# Mutations in a nanobody designed against a cyclophilin-like protein

Target, a cyclophilin-like domain-containing protein from Erysipelotrichaceae: MKIKISDTRGNDVTCTLNESEAAHALERMLPLKTSLSDYASNEKGFMPPKKINVFGAPLANGGTEVLAYYRPWNVVMLIYGGYSEYDELYELGMPVAGQGQIRNMKGEVLIEEIY

Starting nanobody: QVQLVETGGGSVQAGDSLTLSCAASERLSSDYIIGWYRQVPGKEREPVAALFSSSTIINYADSVEGRFTISRDNAKNTMYLRMSSLKPEDTAVYYCAALFLARRRPSTNYWGQGTQVTVSS

A model of the two together, with the target as the first chain:
Amino acid sequence: MKIKISDTRGNDVTCTLNESEAAHALERMLPLKTSLSDYASNEKGFMPPKKINVFGAPLANGGTEVLAYYRPWNVVMLIYGGYSEYDELYELGMPVAGQGQIRNMKGEVLIEEIY
Amino acid sequence: QVQLVETGGGSVQAGDSLTLSCAASERLSSDYIIGWYRQVPGKEREPVAALFSSSTIINYADSVEGRFTISRDNAKNTMYLRMSSLKPEDTAVYYCAALFLARRRPSTNYWGQGTQVTVSS
Repeated sequence: MKIKISDTRGNDVTCTLNESEAAHALERMLPLKTSLSDYASNEKGFMPPKKINVFGAPLANGGTEVLAYYRPWNVVMLIYGGYSEYDELYELGMPVAGQGQIRNMKGEVLIEEIY
Repeated sequence: QVQLVETGGGSVQAGDSLTLSCAASERLSSDYIIGWYRQVPGKEREPVAALFSSSTIINYADSVEGRFTISRDNAKNTMYLRMSSLKPEDTAVYYCAALFLARRRPSTNYWGQGTQVTVSS
């Protein structure tokens, strides 16, 4: 399963979703128009319209980038430029195209399923 | 080393307001989530309110949204939690915390000592 996150400025990022129920829950909320914000210097994020149940979801345990869910504050995060694990960060998927554009994305985004 | 000190806790009656303060010993970077957590004895610490990205993003727990307001005075390195319409279920020890979100390298999270808030019927 693939999703595309696109802003209004020509930036597109494509992610694969894993097989967790948490990733399926996000998929069921699409298409989604929302606001992408800078949560940290290497993290863009948005709040999904419904909380995501993380039972059985793998932890996001560090790497260069990830699509993850930070459960305590109900934020789907698009993390780039390296990260380490921290509590309650669950992996939903991985960026597979457009990773270099993540840092430039902001404002309104459309999140949609693609093939 | 950053130290966080909470003040302003106490006993009040349901419906009252109370404001907590959290003073930081130095300015923290925008990569910290700065916020309030609370703990009832025998339960896990739960998030209450937080500031992200130098206060441009504010999140609240569902149970307090509309009643609590988080704010910050950058000149004083102080964060505030204004609690209105308090309920007995808001009774807890309230902690301020600075948690490092970026995690590109080993870093320290900081917690205050906590301040008790008790709300009577």

Residues are numbered sequentially along each chain, without an antibody numbering scheme. All structures and binding outcomes were predicted computationally, not measured.

The site comprised target strands bearing Tyr39 and Tyr70 and loops bearing Ser41, Trp73, Ser84 and Tyr86. Nanobody framework residues Tyr37 and Pro47 joined CDR2 in surrounding target Trp73. CDR1 reached target Ser41, while CDR3 met target Ala40, Asn42, Ser84 and Tyr86. Each round was compared with the reference, the best design up to that point.

## CDR3 and its neighbouring loops

In round 1, putting S53N/R103M into the nanobody raised its predicted affinity. CDR2 Asn53 kept serine's hydrogen bond to the target Asp38 backbone but lost contact with Tyr39. In CDR3, Arg103 had offered only a backbone bond to target Ser84. Met103 retained this, added one to Glu43, and nestled against Glu43, Tyr86 and Leu89, a partly nonpolar surface that plausibly suits methionine. Nanobody Tyr37 also gained a hydrogen bond to target Trp73, and Leu101 reached target Tyr39 and Tyr70. Both mutations were carried forward, their separate contributions unknown.

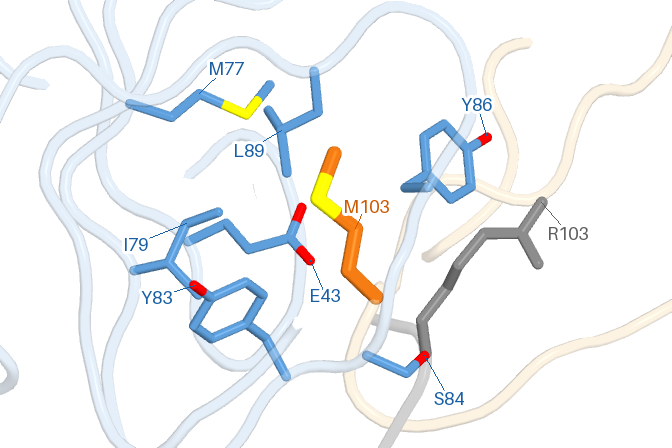
R103M among target residues including Glu43, Ser84, Tyr86 and Leu89, with the old side chain gray, the new one orange and the target blue. Only one of the repeated predictions is pictured each time, with dashes for its possible hydrogen bonds; a bond that most other predictions lack is treated as absent in the text.

In round 2, the A102S variant appeared to have lower predicted affinity than the reference. Alanine and serine both only grazed target Ala40, Ser41 and Glu43. The added hydroxyl may have shed water without finding a partner, and Ala102 was retained.

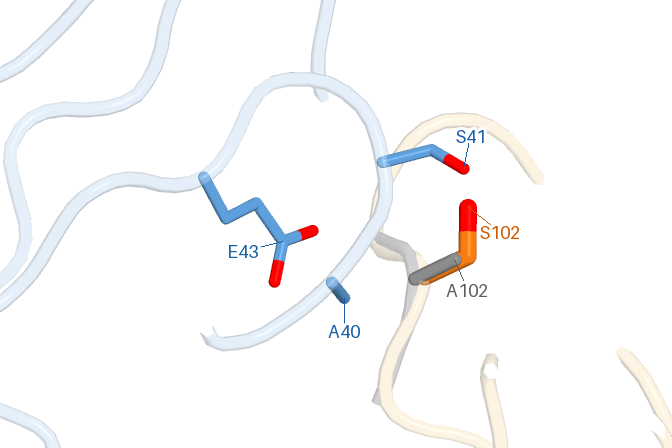
A102S beside target Ala40, Ser41 and Glu43.

Making N53I/M103L in round 3 sent predicted binding sharply down, and the complex could not be modelled reliably. Isoleucine has no polar group to replace the Asn53 bond to target Asp38, while branched leucine may fit between target Glu43, Tyr86 and Leu89 less readily than flexible methionine. Either could have been responsible.

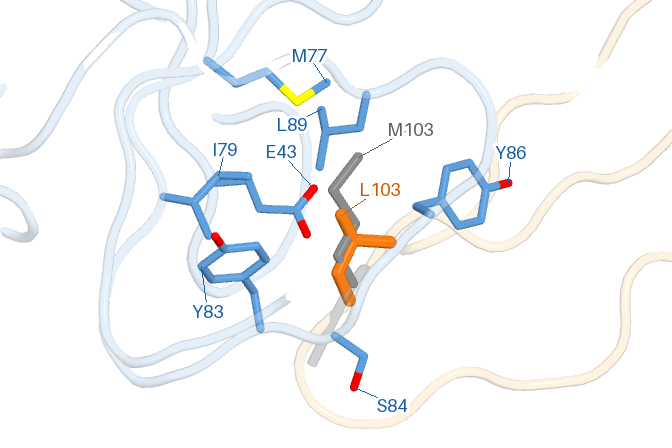
M103L near target Glu43, Ser84, Tyr86 and Leu89.

With I33T/F100P in round 4, the nanobody was predicted to grip the target about as well as the reference, which stayed in place. CDR1 Thr33 lost isoleucine's contact with target Tyr70, and Met103 lost its bond to target Glu43. CDR3 Pro100 preserved the backbone bond to target Tyr86, suggesting that the phenylalanine ring was dispensable, although the two effects might have offset each other.

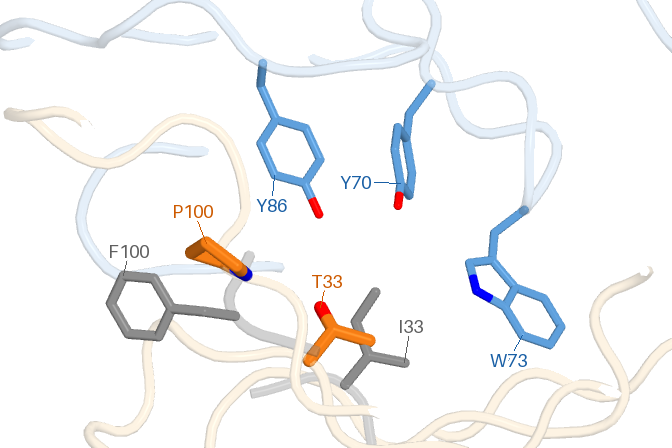
I33T/F100P with target Tyr70, Trp73 and Tyr86.

## The aromatic patch and its surroundings

Once F52Y/R105Y was introduced in round 5, the nanobody became a much weaker predicted binder, with no dependable placement. CDR2 Phe52 had rested against target Tyr39 and Trp73, where an extra hydroxyl could be hard to bury. CDR3 Arg105 had only brushed target Ser84, but its replacement could also have contributed.

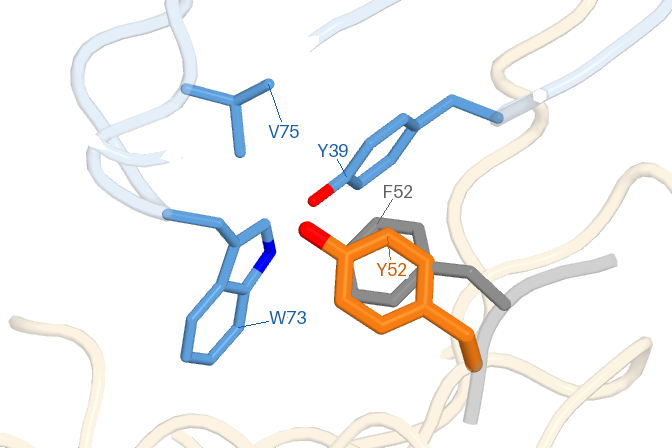
F52Y beside target Tyr39, Trp73 and Val75.

Introduced in round 6, S30G produced a loss in predicted binding and left the binding mode uncertain. Ser30 had made no persistent target contact, so contacts did not explain this. Glycine may have loosened CDR1 next to Asp31, which bonded to target Ser41.

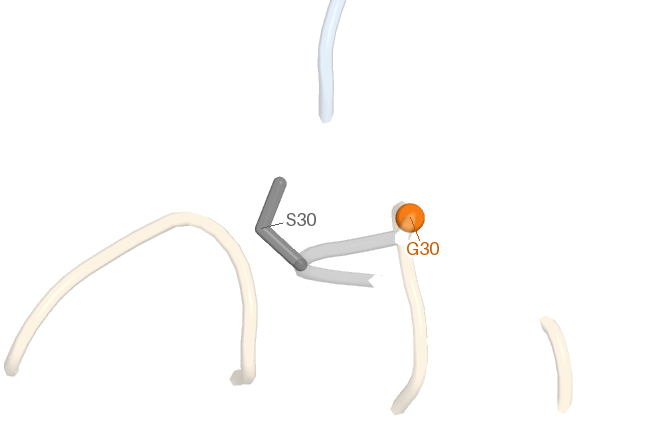
S30G overlaid on the earlier design's pose, with no target residue near enough to draw.

When F52Y/R104K was put into the reference in round 7, predicted affinity fell steeply and no convincing complex emerged. CDR3 Arg104 had lain against target Asn42; lysine keeps the charge but lacks the flat guanidinium group. The recurrence of F52Y cast suspicion on its hydroxyl, though that mutation was never tested alone.

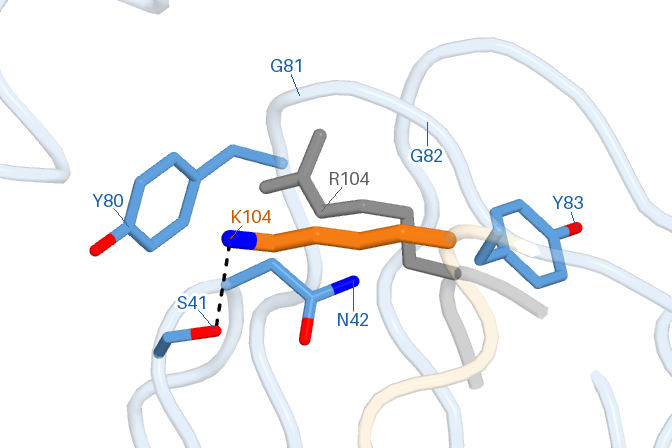
R104K near target Asn42, Gly81 and Gly82.

In round 8, the P106A variant seemed to match the reference in predicted affinity and was not adopted. CDR3 Pro106 had skimmed target Ser84, whereas alanine made no lasting contact. The proline ring apparently contributed little.

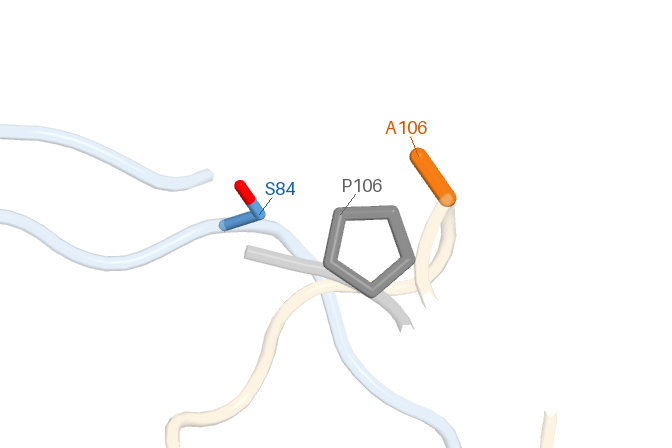
P106A near target Ser84.

Making I33L in round 9 sent predicted binding up, and this variant became the reference. Isoleucine had pressed against target Tyr70, while leucine lightly touched both Tyr70 and Trp73. Nanobody Leu101 lost contact with target Tyr39 and Met77, and Met103 lost its bond to Glu43. These losses did not explain the gain; moving the side-chain branch away from the backbone may have eased the fit.

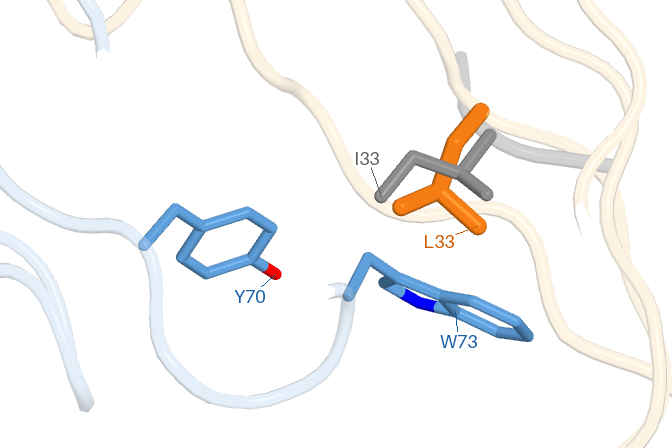
I33L beside target Tyr70 and Trp73.

## The Ser37–Ser41 stretch of the target

With I57Y in round 10, the nanobody was predicted to grip far worse and could not be placed with confidence. CDR2 Ile57 had sat against target Ser37 and Tyr39. Tyrosine brought both a bulky ring and a hydroxyl, either of which might have disturbed that fit.

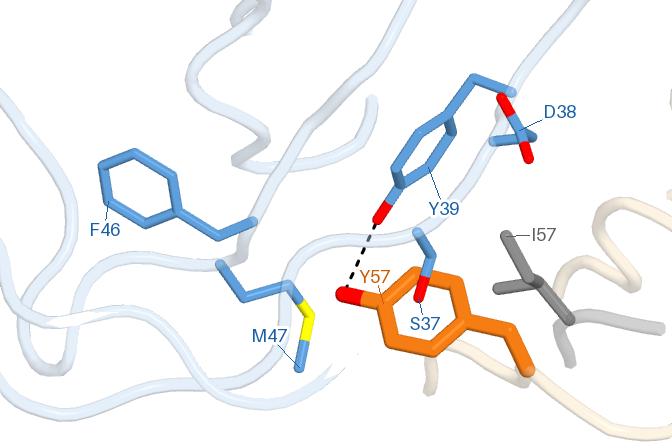
I57Y near target Ser37, Asp38, Tyr39 and Met47.

Once I57F was introduced in round 11, the nanobody again became a much weaker predicted binder of uncertain orientation. Phenylalanine lacks the hydroxyl, so ring size or shape was the likelier problem for both aromatics against target Ser37 and Tyr39.

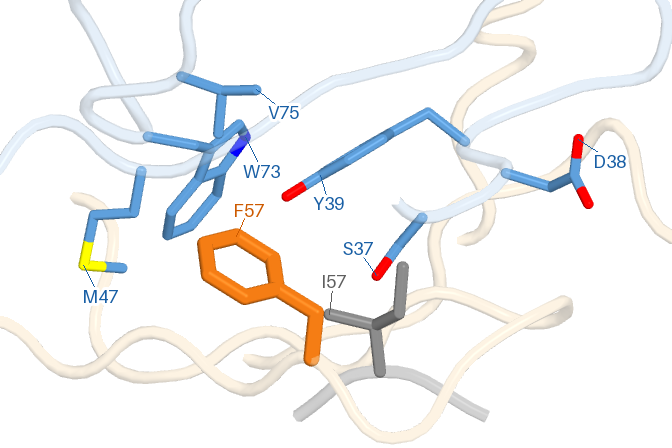
I57F near target Ser37, Tyr39, Met47 and Trp73.

In round 12, D31G produced a large loss in predicted binding, leaving no reliable complex. CDR1 Asp31 had hydrogen-bonded to both the backbone and side chain of target Ser41. Glycine removed the carboxylate and added flexibility, probably releasing an anchor.

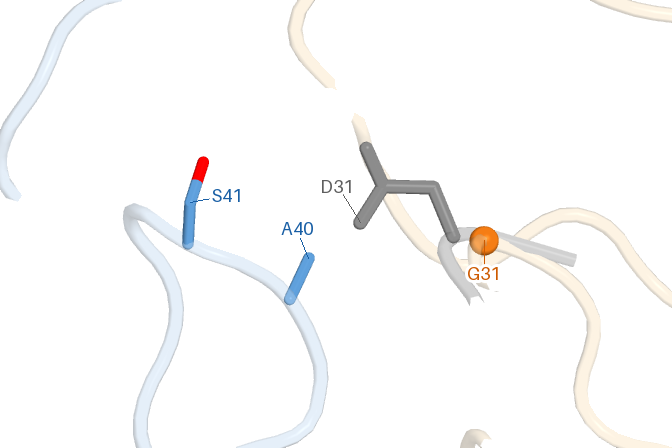
D31G beside target Ala40 and Ser41.

## The flanks of CDR3

Putting L99R into the reference in round 13 greatly lowered predicted affinity, and the docking became unreliable. Leu99 had made only glancing contact with target Tyr70 and Tyr86. A long, charged side chain may have crowded these rings or distorted the base of CDR3.

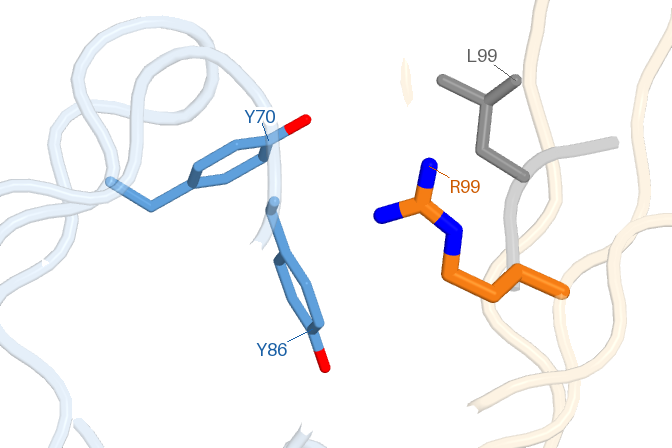
L99R near target Tyr70 and Tyr86.

In round 14, the P106R variant appeared to exceed the reference in predicted affinity and replaced it. Arg106 gave up proline's faint contact with target Ser84 and made no stable one of its own, but Met103 regained its backbone bond to target Glu43. Because alanine had been neutral, albeit before I33L, proline removal alone seemed insufficient. Arginine may have acted through loop shape or charge.

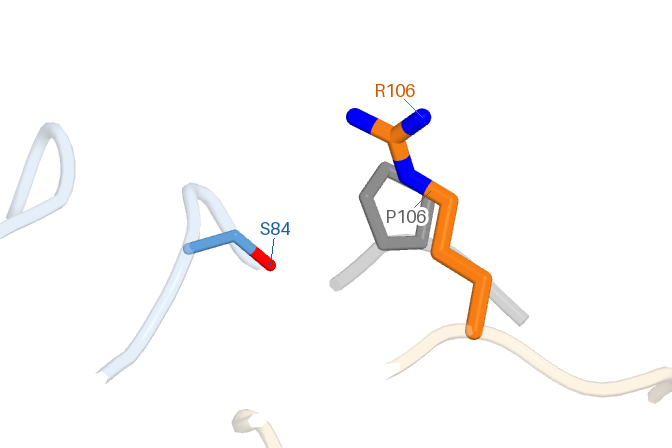
P106R near target Ser84.

Making N109Y in round 15 drove predicted binding far down. Asn109 had made no consistent target contact, whereas tyrosine hydrogen-bonded to target Tyr70. Nanobody Leu33, Asn53 and Leu99 also gained packing against target Tyr70, Tyr39 and Tyr86, respectively. However, Phe100 and Met103 lost their backbone bonds to target Tyr86 and Glu43, and Leu101 left Tyr70. The new contacts seemingly came at the cost of CDR3's seating.

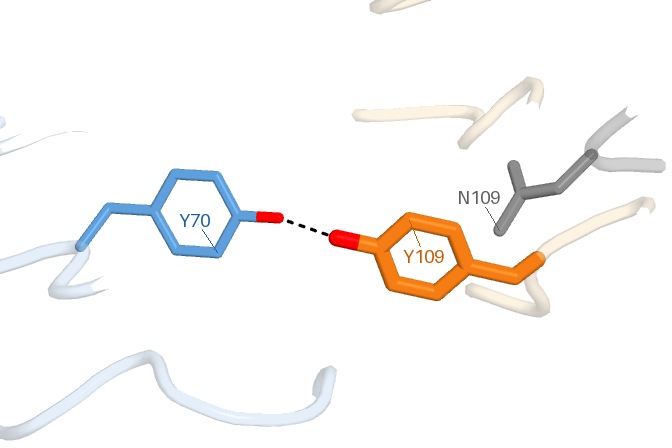
N109Y beside target Tyr70.

With S54A/N109Y in round 16, the predicted grip was far worse than that of the reference, and no trustworthy arrangement was found. Neither CDR2 Ser54 nor Asn109 had regularly contacted the target. N109Y alone had caused a large loss, so the effect of S54A remained unresolved.

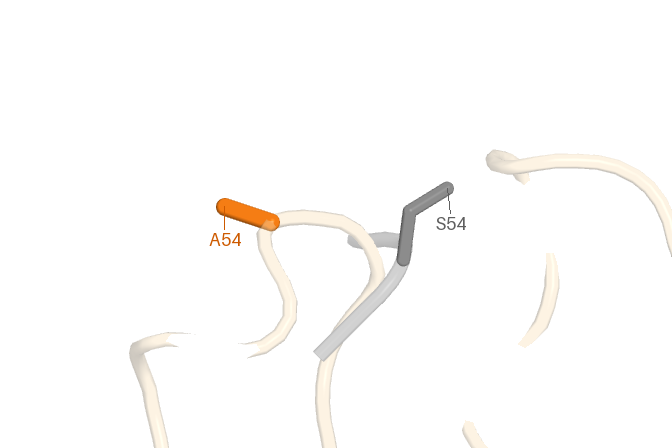
S54A overlaid on the earlier design's pose, with no target residue near enough to draw.

## The interface as a whole

The best design carried I33L/S53N/R103M/P106R. It was predicted to bind far better than the starting nanobody, with moderate confidence in the modelled interface.

Final nanobody: QVQLVETGGGSVQAGDSLTLSCAASERLSSDYLIGWYRQVPGKEREPVAALFNSSTIINYADSVEGRFTISRDNAKNTMYLRMSSLKPEDTAVYYCAALFLAMRRRSTNYWGQGTQVTVSS

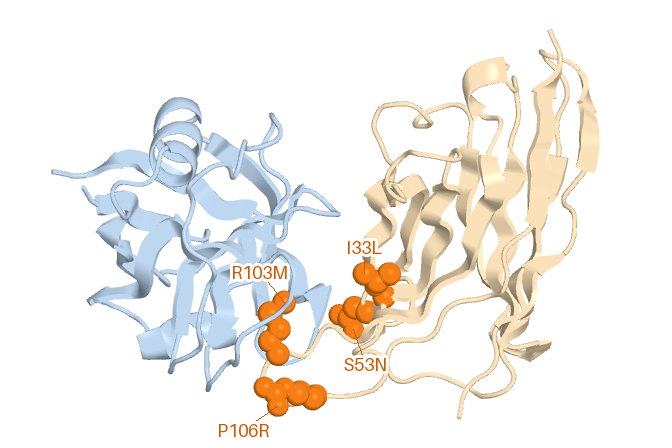
The final complex, with the target pale blue, the nanobody pale orange and side chains differing from the start as orange spheres.

The predictions favored enclosing target Trp73 with nanobody Tyr37, Pro47, Ala50, Phe52 and Asn59, and covering target Tyr39 with Phe52 and a compact aliphatic residue, Ile57. Polar side chains at 31 and 53 bonded to target Ser41 and Asp38. In CDR3, the backbone at 100 and 103 engaged target Tyr86, Glu43 and Ser84, supported by nonpolar Leu101 and Met103, while Arg104 bonded to target Gly81. Leucine at 33 and arginine at 106 were preferred despite little direct contact.

The predictions disfavored aromatics at 57, glycine at 30 or 31, serine at 102, arginine at 99 and, less certainly, tyrosine at 52. They also argued against additions such as Tyr109 that gained contacts while disrupting the CDR3 backbone bonds.